# Variants of a minibinder against invasion protein IalB

The target is invasion protein IalB from Rhodobacterales.

Target sequence: MAAWVKQGLAAATIALAACAAQAQESTNRVAAETDWSVYIDDNPTECWSVATPARTVNTDTNGNPKTVNRGKIYLLVFHRPSQGIKDLVQFAGGYPFRSGSKVLIEISGRTFELDTDGENAWPNPSDDAAIISAMKAGADAVVTGRSARGTITKDTFSLRGFTAALQEAQRRCAN

Starting binder sequence: MILKKVTVRELEPGIFLFVFELEDENGNKVIRPRVVDAESNGIPSELSPEELAKIEAVERRLVGKEVTPYEFFLEAKEALK

Predicted starting complex, target first:
Amino acid sequence: MAAWVKQGLAAATIALAACAAQAQESTNRVAAETDWSVYIDDNPTECWSVATPARTVNTDTNGNPKTVNRGKIYLLVFHRPSQGIKDLVQFAGGYPFRSGSKVLIEISGRTFELDTDGENAWPNPSDDAAIISAMKAGADAVVTGRSARGTITKDTFSLRGFTAALQEAQRRCAN
Amino acid sequence: MILKKVTVRELEPGIFLFVFELEDENGNKVIRPRVVDAESNGIPSELSPEELAKIEAVERRLVGKEVTPYEFFLEAKEALK
């Protein structure tokens, strides 16, 4: 009977477009699609499809394991129709990237580069469609970043539920 | 790039989304969303109206200038101390 279950990100697997949830017009998470969540906000209308890593590996430059303290790590796709923004891919790495470095997303043997600024990275806008297409077709996305202190981070995101979450975000932000 | 506008929204408790509107050298609009983890960045996990006003004051000071989103964030962080 519960349309939405507030158990945090990991517990929100109820993919109910049940009309009862339509009464919740908040900035909160409005859907969960396996390993991806959908968030909605107003003024202006914004929608996000968001995942956290299924696996994280941090090493030094020699490949030796390294323990690091990181903030929240997200792979997300952003929409803001009032400004014509659709399908904007972004990575939040939870640490400052080395200045001038690129973040790499690898999906099914394809590699995409993201420009970095501080703790965030995003692709050239011309690459958004190709990245989205690869994410719809792939099983995992492996995101590699580099800190100013020589840490190499590899974060693996499950793409299970990505297509459904993206479609829900696009639908919510269509009007 | 020239700073035009910044909005701040809470994505989830203690996680903020700063959305930057910038203008490139050709006058084209460029949007850069930025996720900020408050705890790891040493800013308050909840932003009071007073703290939001401090960020808005930084925006007013920096609008029209060449400022990256990260440079803006550093100014905002300093203002919140």
């Amino acid at each position: 009977m519960a349309a939405w279950v507030k158990q945090g990100l990991a517990a929100a697997t109820i993919a109910l477009a049940a009309c009862a949830a339509q009464a919740q017009e908040s900035t909160n998470r409005v859907a969960a699609e396996t390993d991806w969540s959908v968030y909605i906000d107003d003024n202006p209308t914004e929608c996000w499809s968001v995942a956290t890593p299924a696996r994280t590996v941090n090493t030094d430059t020699n490949g030796n394991p390294k323990t690091v303290n990181r903030g929240k790590i997200y792979l997300l796709v952003f929409h803001r129709p009032s400004q014509g923004i659709k399908d904007l891919v972004q990575f939040a790495g939870g640490y400052p990237f080395r200045s001038g470095s690129k973040v790499l997303i690898e999906i099914s043997g394809r590699t995409f580069e993201l420009d970095t600024d501080g703790e965030n990275a995003w692709p050239n806008p011309s690459d958004d469609a190709a990245i989205i297409s690869a994410m719809k077709a792939g099983a995992d996305a492996v995101v590699t970043g580099r800190s100013a202190r020589g840490t190499i981070t590899k974060d693996t995101f499950s793409l299970r539920g990505f297509t459904a979450a993206l479609q829900e975000a696009q639908r919510r932000c269509a009007n | 790039m020239i700073l035009k506008k910044v909005t701040v929204r809470e994505l989830e408790p203690g996680i903020f989304l700063f959305v930057f509107e910038l203008e490139d050298e050709n006058g084209n609009k460029v949007i850069r969303p930025r996720v900020v983890d408050a705890e790891s960045n040493g800013i308050p996990s909840e932003l009071s109206p007073e703290e939001l006003a401090k960020i808005e004051a930084v925006e007013r000071r920096l609008v029209g200038k060449e400022v990256t989103p990260y440079e803006f964030f550093l100014e905002a962080k300093e203002a919140l101390k």

Every structure and effect described here comes from a computed prediction of the interface, not from measurement.

## p.Arg9Ala

Does p.Arg9Ala improve the fit with the target? No, predicted binding is about the same. In the binder's first strand, Arg9 forms salt bridges with target Asp41 and Glu46 and hydrogen bonds to the backbone of target Asp42, Asn43 and Pro44. Alanine gives these up, but also removes a positive charge near target Arg80, which may offset the loss. The starting design remains the running best.

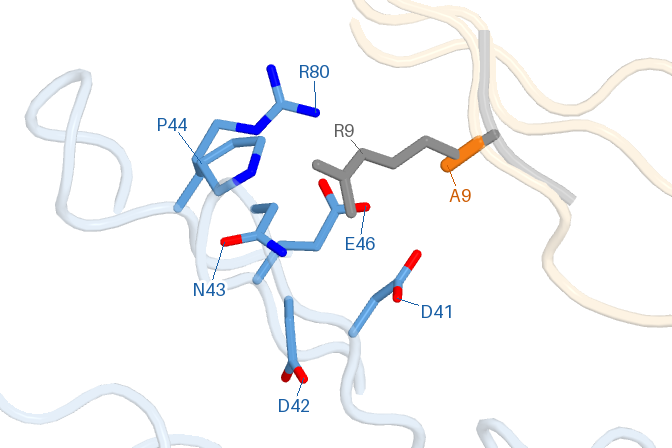
The p.Arg9Ala swap beside target Asp41, Glu46 and Arg80, with the old side chain gray, the new one orange and target residues blue. Each close-up shows one of several predicted models, with close polar atoms joined by dashes; the text goes by what most predictions agree on, which may be fewer bonds.

## p.Ile15Val

Should p.Ile15Val be considered a gain-of-binding variant? No, it is predicted to be neutral. Either side chain rests against target Lys72 from the binder's second strand, so isoleucine's extra carbon seems dispensable. Binder Asp37 loses its hydrogen bond to that lysine's backbone at no apparent cost. The swap is not kept.

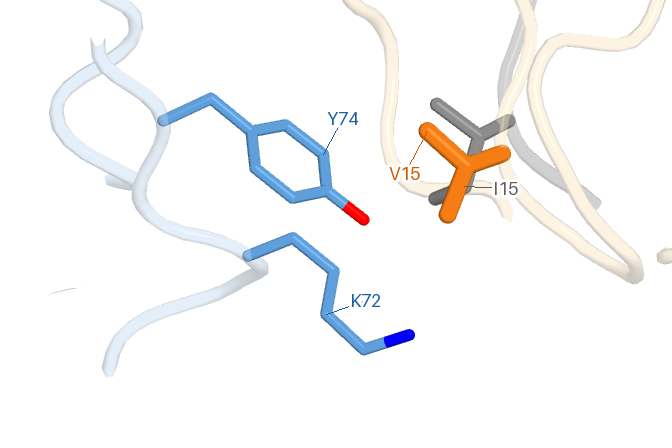
The p.Ile15Val swap with target Lys72 and Tyr74.

## p.Ser40Tyr

Is p.Ser40Tyr something I'd regret ordering? No, predicted binding improves greatly. Serine in this binder loop only grazes target Gly71 and Glu119. Tyrosine lies against both, and also reaches target Asn69, Arg70, Gly94, Tyr95 and Pro96. Glycines leave backbone exposed, and proline and tyrosine offer good surfaces for an aromatic ring, so the gain probably comes from filling space among these target loops. This variant becomes the running best.

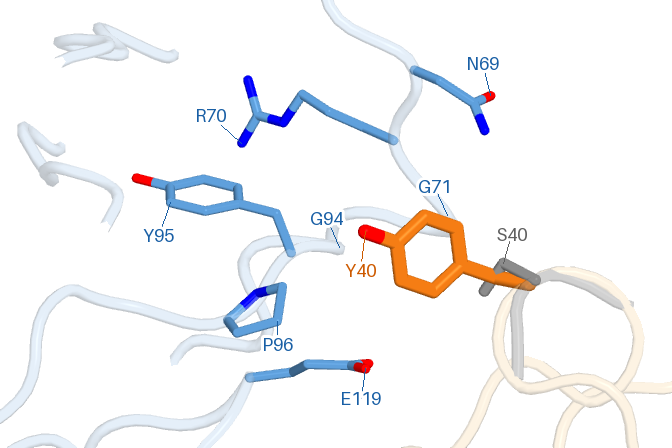
The p.Ser40Tyr swap, with the old binder laid onto the new pose, among target Asn69 to Gly71, Gly94 to Pro96 and Glu119.

## p.Ile15Val alongside Tyr40

What should p.Ile15Val do to complex formation now that the binder carries Tyr40? It is predicted to leave it essentially unaffected. Valine again preserves the contact with target Lys72, whose long hydrocarbon stem can plausibly accommodate either branched side chain. The running best keeps Ile15.

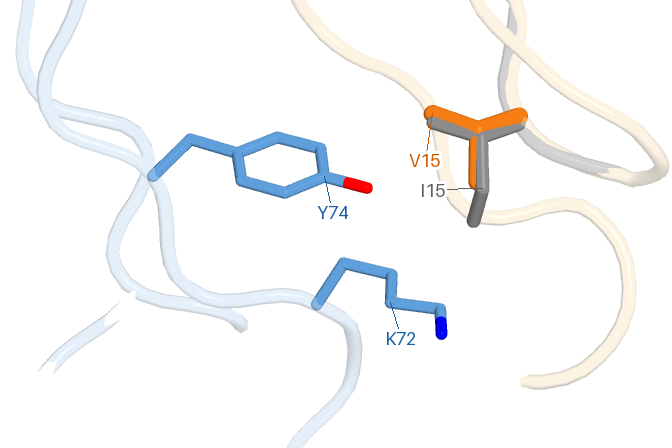
The p.Ile15Val swap in the Tyr40 binder, beside target Lys72 and Tyr74.

## p.Arg9Val

If p.Arg9Val is introduced, is binding predicted to drop? Yes, it is predicted to fall. Valine touches target Trp48 but gives up arginine's salt bridges to target Asp41 and Glu46 and its hydrogen bonds to the loop between them, and the binder shifts. Alanine sheds the same bonds harmlessly in the starting design, so valine's branched shape or the altered seating may be to blame. Arg9 stays.

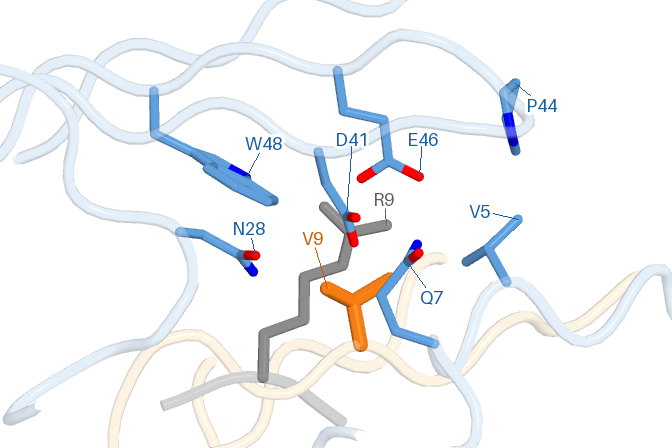
The p.Arg9Val swap near target Asp41, Pro44, Glu46 and Trp48.

## p.Lys5Arg

Does p.Lys5Arg make the interface more complementary? No, computed binding is essentially unchanged. Neither side chain at this position in the binder's first strand makes lasting contact with the target, and both carry the same charge. The swap is set aside.

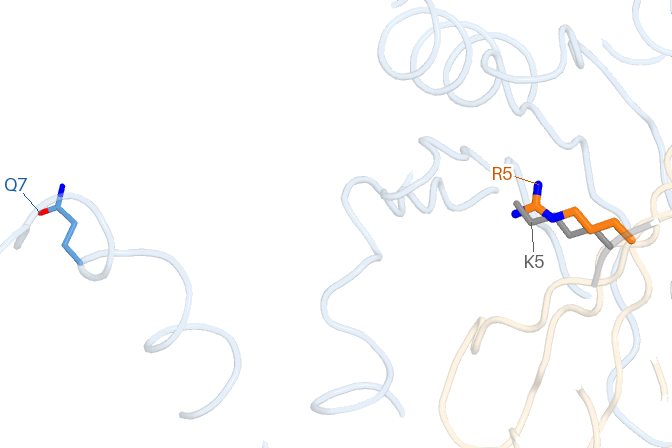
The p.Lys5Arg swap with target Gln7.

## p.Arg9Tyr

Does p.Arg9Tyr count as a gain-of-binding variant? No, it brings a large loss of predicted binding. Tyrosine contacts target Val5 and hydrogen bonds to target Glu46 and Arg80, but arginine's salt bridges and backbone hydrogen bonds disappear. The binder also moves, and its Pro33 no longer sits against target Gln90. The rigid ring may fit only at the expense of other parts of the interface. The running best retains Arg9.

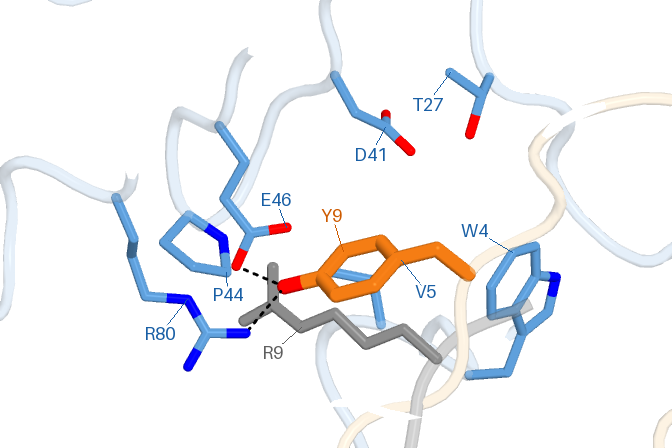
The p.Arg9Tyr swap among target Val5, Asp41, Glu46 and Arg80.

## p.Leu17Ile

Would I regret ordering p.Leu17Ile? No, it is predicted to improve binding. Both isomers lean on target Trp48 from the binder's second strand, so the visible differences lie elsewhere. Binder Arg9 now meets Trp48, though it also nears the like charge of target Arg80. Binder Leu11 leaves Trp48 and gains a backbone hydrogen bond to target Ser26, while binder Glu12 loses its bond to target Tyr74.

Branching closer to the backbone may help the neighbours settle, but these mixed changes give no clear explanation. Ile17 joins Tyr40 in the running best.

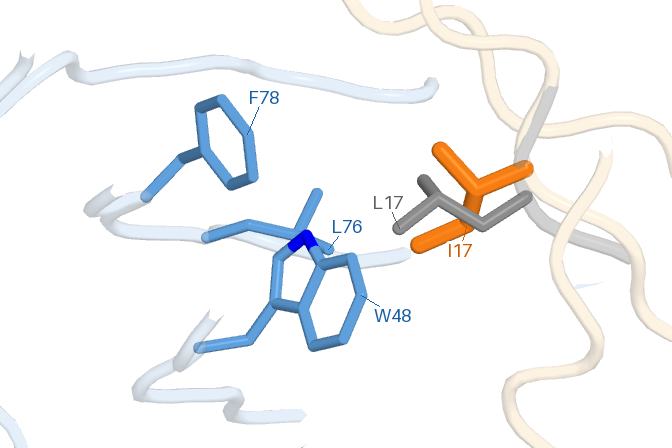
The p.Leu17Ile swap with target Trp48, Leu76 and Phe78.

## p.Val35Leu

How is p.Val35Leu expected to affect complex formation? The prediction is little change. In the binder's third strand, either residue nestles against target Tyr74, Leu76 and Ala92 and makes a backbone hydrogen bond to target Asn120. The binder repositions and trades contacts: its Leu11 regains target Trp48, for instance, while its Arg9 loses the salt bridge to target Asp41. The larger side chain finds no new partner, and Val35 stays.

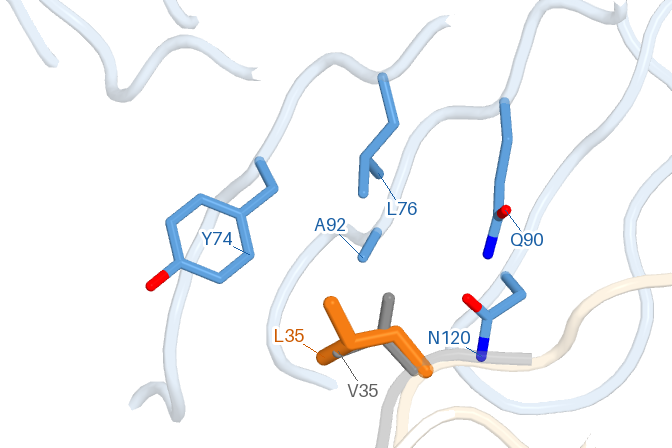
The p.Val35Leu swap beside target Tyr74, Leu76, Ala92 and Asn120.

## p.Arg9Gly

Suppose the binder carries p.Arg9Gly: does predicted binding drop? No, it stays roughly level. Glycine keeps none of arginine's contacts with target Asp41 to Pro44, Glu46 or Trp48. As the binder shifts, its Thr7 and Glu12 gain hydrogen bonds to target Arg80 and Tyr74 respectively, which may compensate. Taken with alanine, this suggests that a gap here is easier to accommodate than valine or tyrosine. The swap is not carried forward.

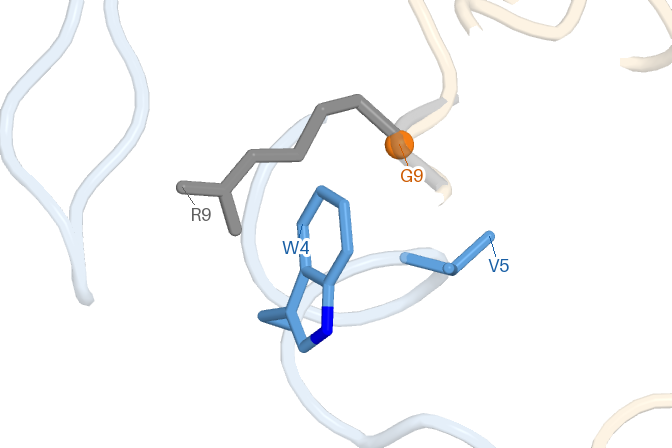
The p.Arg9Gly swap, with the old binder laid onto the new pose, near target Trp4 and Val5.

## p.Pro13Tyr

Does p.Pro13Tyr improve the match between the two surfaces? No, modelled binding is much the same. Proline in this binder loop touches target Glu25, whereas tyrosine finds no stable partner. Next door, binder Glu12 switches its hydrogen bond from target Tyr39 to Tyr74. An aromatic ring seems to add little without a surface to cover, and Pro13 stays.

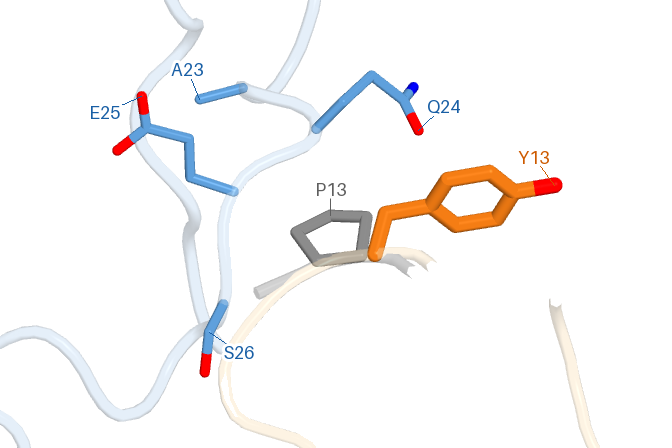
The p.Pro13Tyr swap beside target Ala23 to Ser26.

## p.Val8Phe

Should p.Val8Phe be classed as a gain-of-binding variant? No, its predicted effect is neutral. Val8, in the binder's first strand, has no persistent target contact, and phenylalanine merely brushes target Trp4 and Val5. The binder shifts, bringing its Ile31 against target Leu88 and taking its Arg9 off target Trp48, among other exchanges that appear to balance. The running best keeps Val8.

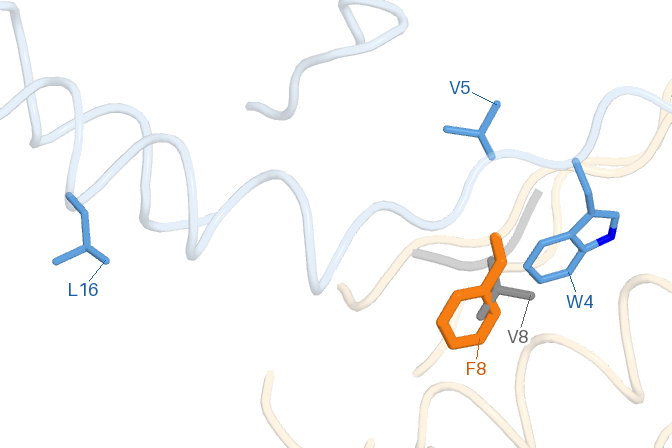
The p.Val8Phe swap with target Trp4, Val5 and Leu16.

## p.Lys5Arg alongside Ile17 and Tyr40

Would I regret ordering p.Lys5Arg in this background? Not really; binding is predicted to be about the same. Lysine has no regular partner, and arginine only just reaches target Gln83. Target Arg80 gains a hydrogen bond from binder Thr7 but loses its salt bridge with binder Glu21, plausibly an even trade. Lys5 stays.

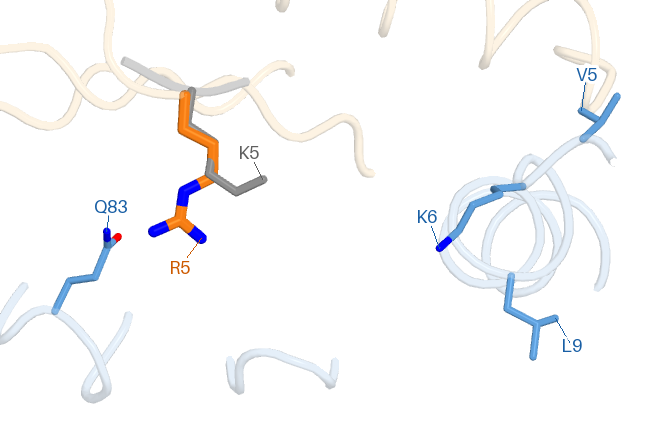
The p.Lys5Arg swap with target Val5, Lys6, Leu9 and Gln83.

## p.Glu21Gln

What is the predicted outcome of p.Glu21Gln for complex formation? It is expected to be largely unaffected. From the binder's second strand, Glu21 forms a salt bridge with target Arg80 and a hydrogen bond with target Gln83. Neutral glutamine keeps only the hydrogen bond, while binder Thr7 picks up Arg80. The charge therefore looks dispensable, but the running best retains Glu21.

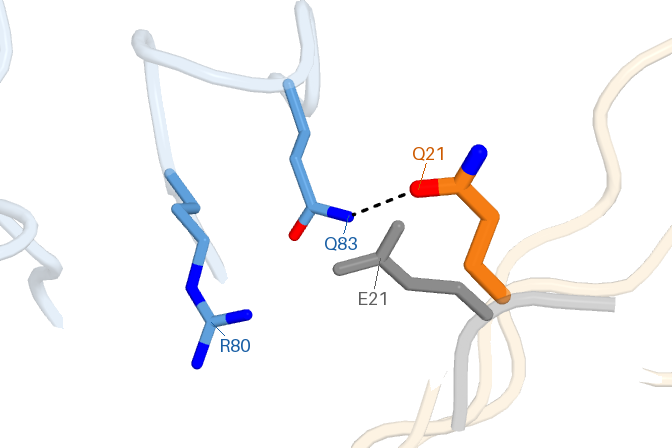
The p.Glu21Gln swap beside target Arg80 and Gln83.

## p.Arg34Ala

Assuming p.Arg34Ala is introduced, is binding predicted to drop? No, it is predicted to rise. Arg34, in the binder's third strand, hydrogen bonds to the backbone of target Asp117 and rests on target Asn120. Alanine keeps only the Asn120 contact, while binder Val19 and Pro33 both come into contact with target Trp48. Removing a long, charged side chain may let the strands sit more snugly on the target's aromatic surface. Ala34 enters the running best.

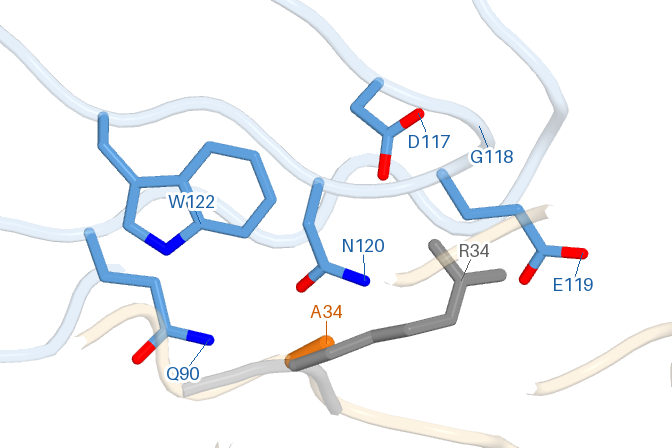
The p.Arg34Ala swap among target Gln90, Asp117, Asn120 and Trp122.

## p.Val19Tyr

Does p.Val19Tyr improve complementarity with the target? No, predicted binding hardly changes. Val19, in the binder's second strand, already touches target Trp48 and Phe78. Tyrosine keeps these contacts, reaches target Glu46 and Arg80, and hydrogen bonds to Glu46 and Trp48. However, the binder shifts and its Leu11 comes away from target Val50 and Tyr74, which may cancel the local gain. Val19 stays.

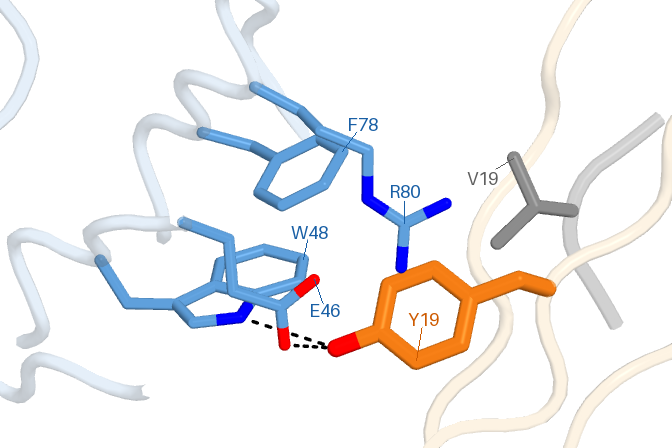
The p.Val19Tyr swap with target Glu46, Trp48, Phe78 and Arg80.

## The design with p.Leu17Ile, p.Arg34Ala and p.Ser40Tyr

The best design overall carries these three swaps. It is predicted to bind far better than the starting design, and its interface is modelled with confidence.

Final binder sequence: MILKKVTVRELEPGIFIFVFELEDENGNKVIRPAVVDAEYNGIPSELSPEELAKIEAVERRLVGKEVTPYEFFLEAKEALK

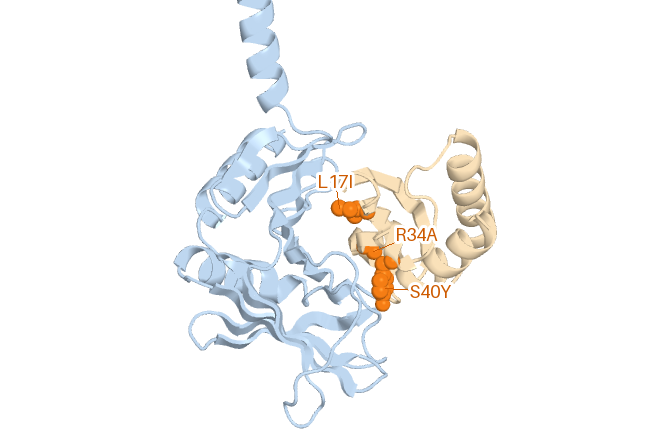
The whole final complex, with the target pale blue, the binder pale orange and the side chains changed by p.Leu17Ile, p.Arg34Ala and p.Ser40Tyr as orange spheres.

The predictions favor a binder that lays compact hydrophobic side chains across the target's strands. Binder Ile17, Val19 and Pro33 gather around target Trp48, while binder Leu11 and Val35 flank target Tyr74. Backbone hydrogen bonds from binder Pro33 and Val35 tie the third strand to target Gln90, Trp122 and Asn120. Isoleucine is preferred to leucine at binder position 17, and alanine to arginine at 34, whereas the larger residues tried at 19 and 35 add nothing.

Bulk pays at binder position 40, where tyrosine covers the target loops around Gly71, Tyr95 and Glu119 and gives the largest predicted gain. The swaps tried at binder positions 5, 8, 13, 15 and 21 make little difference. At binder position 9, facing target Asp41 and Glu46, the predictions accept arginine, alanine or glycine, and favor avoiding valine and especially tyrosine.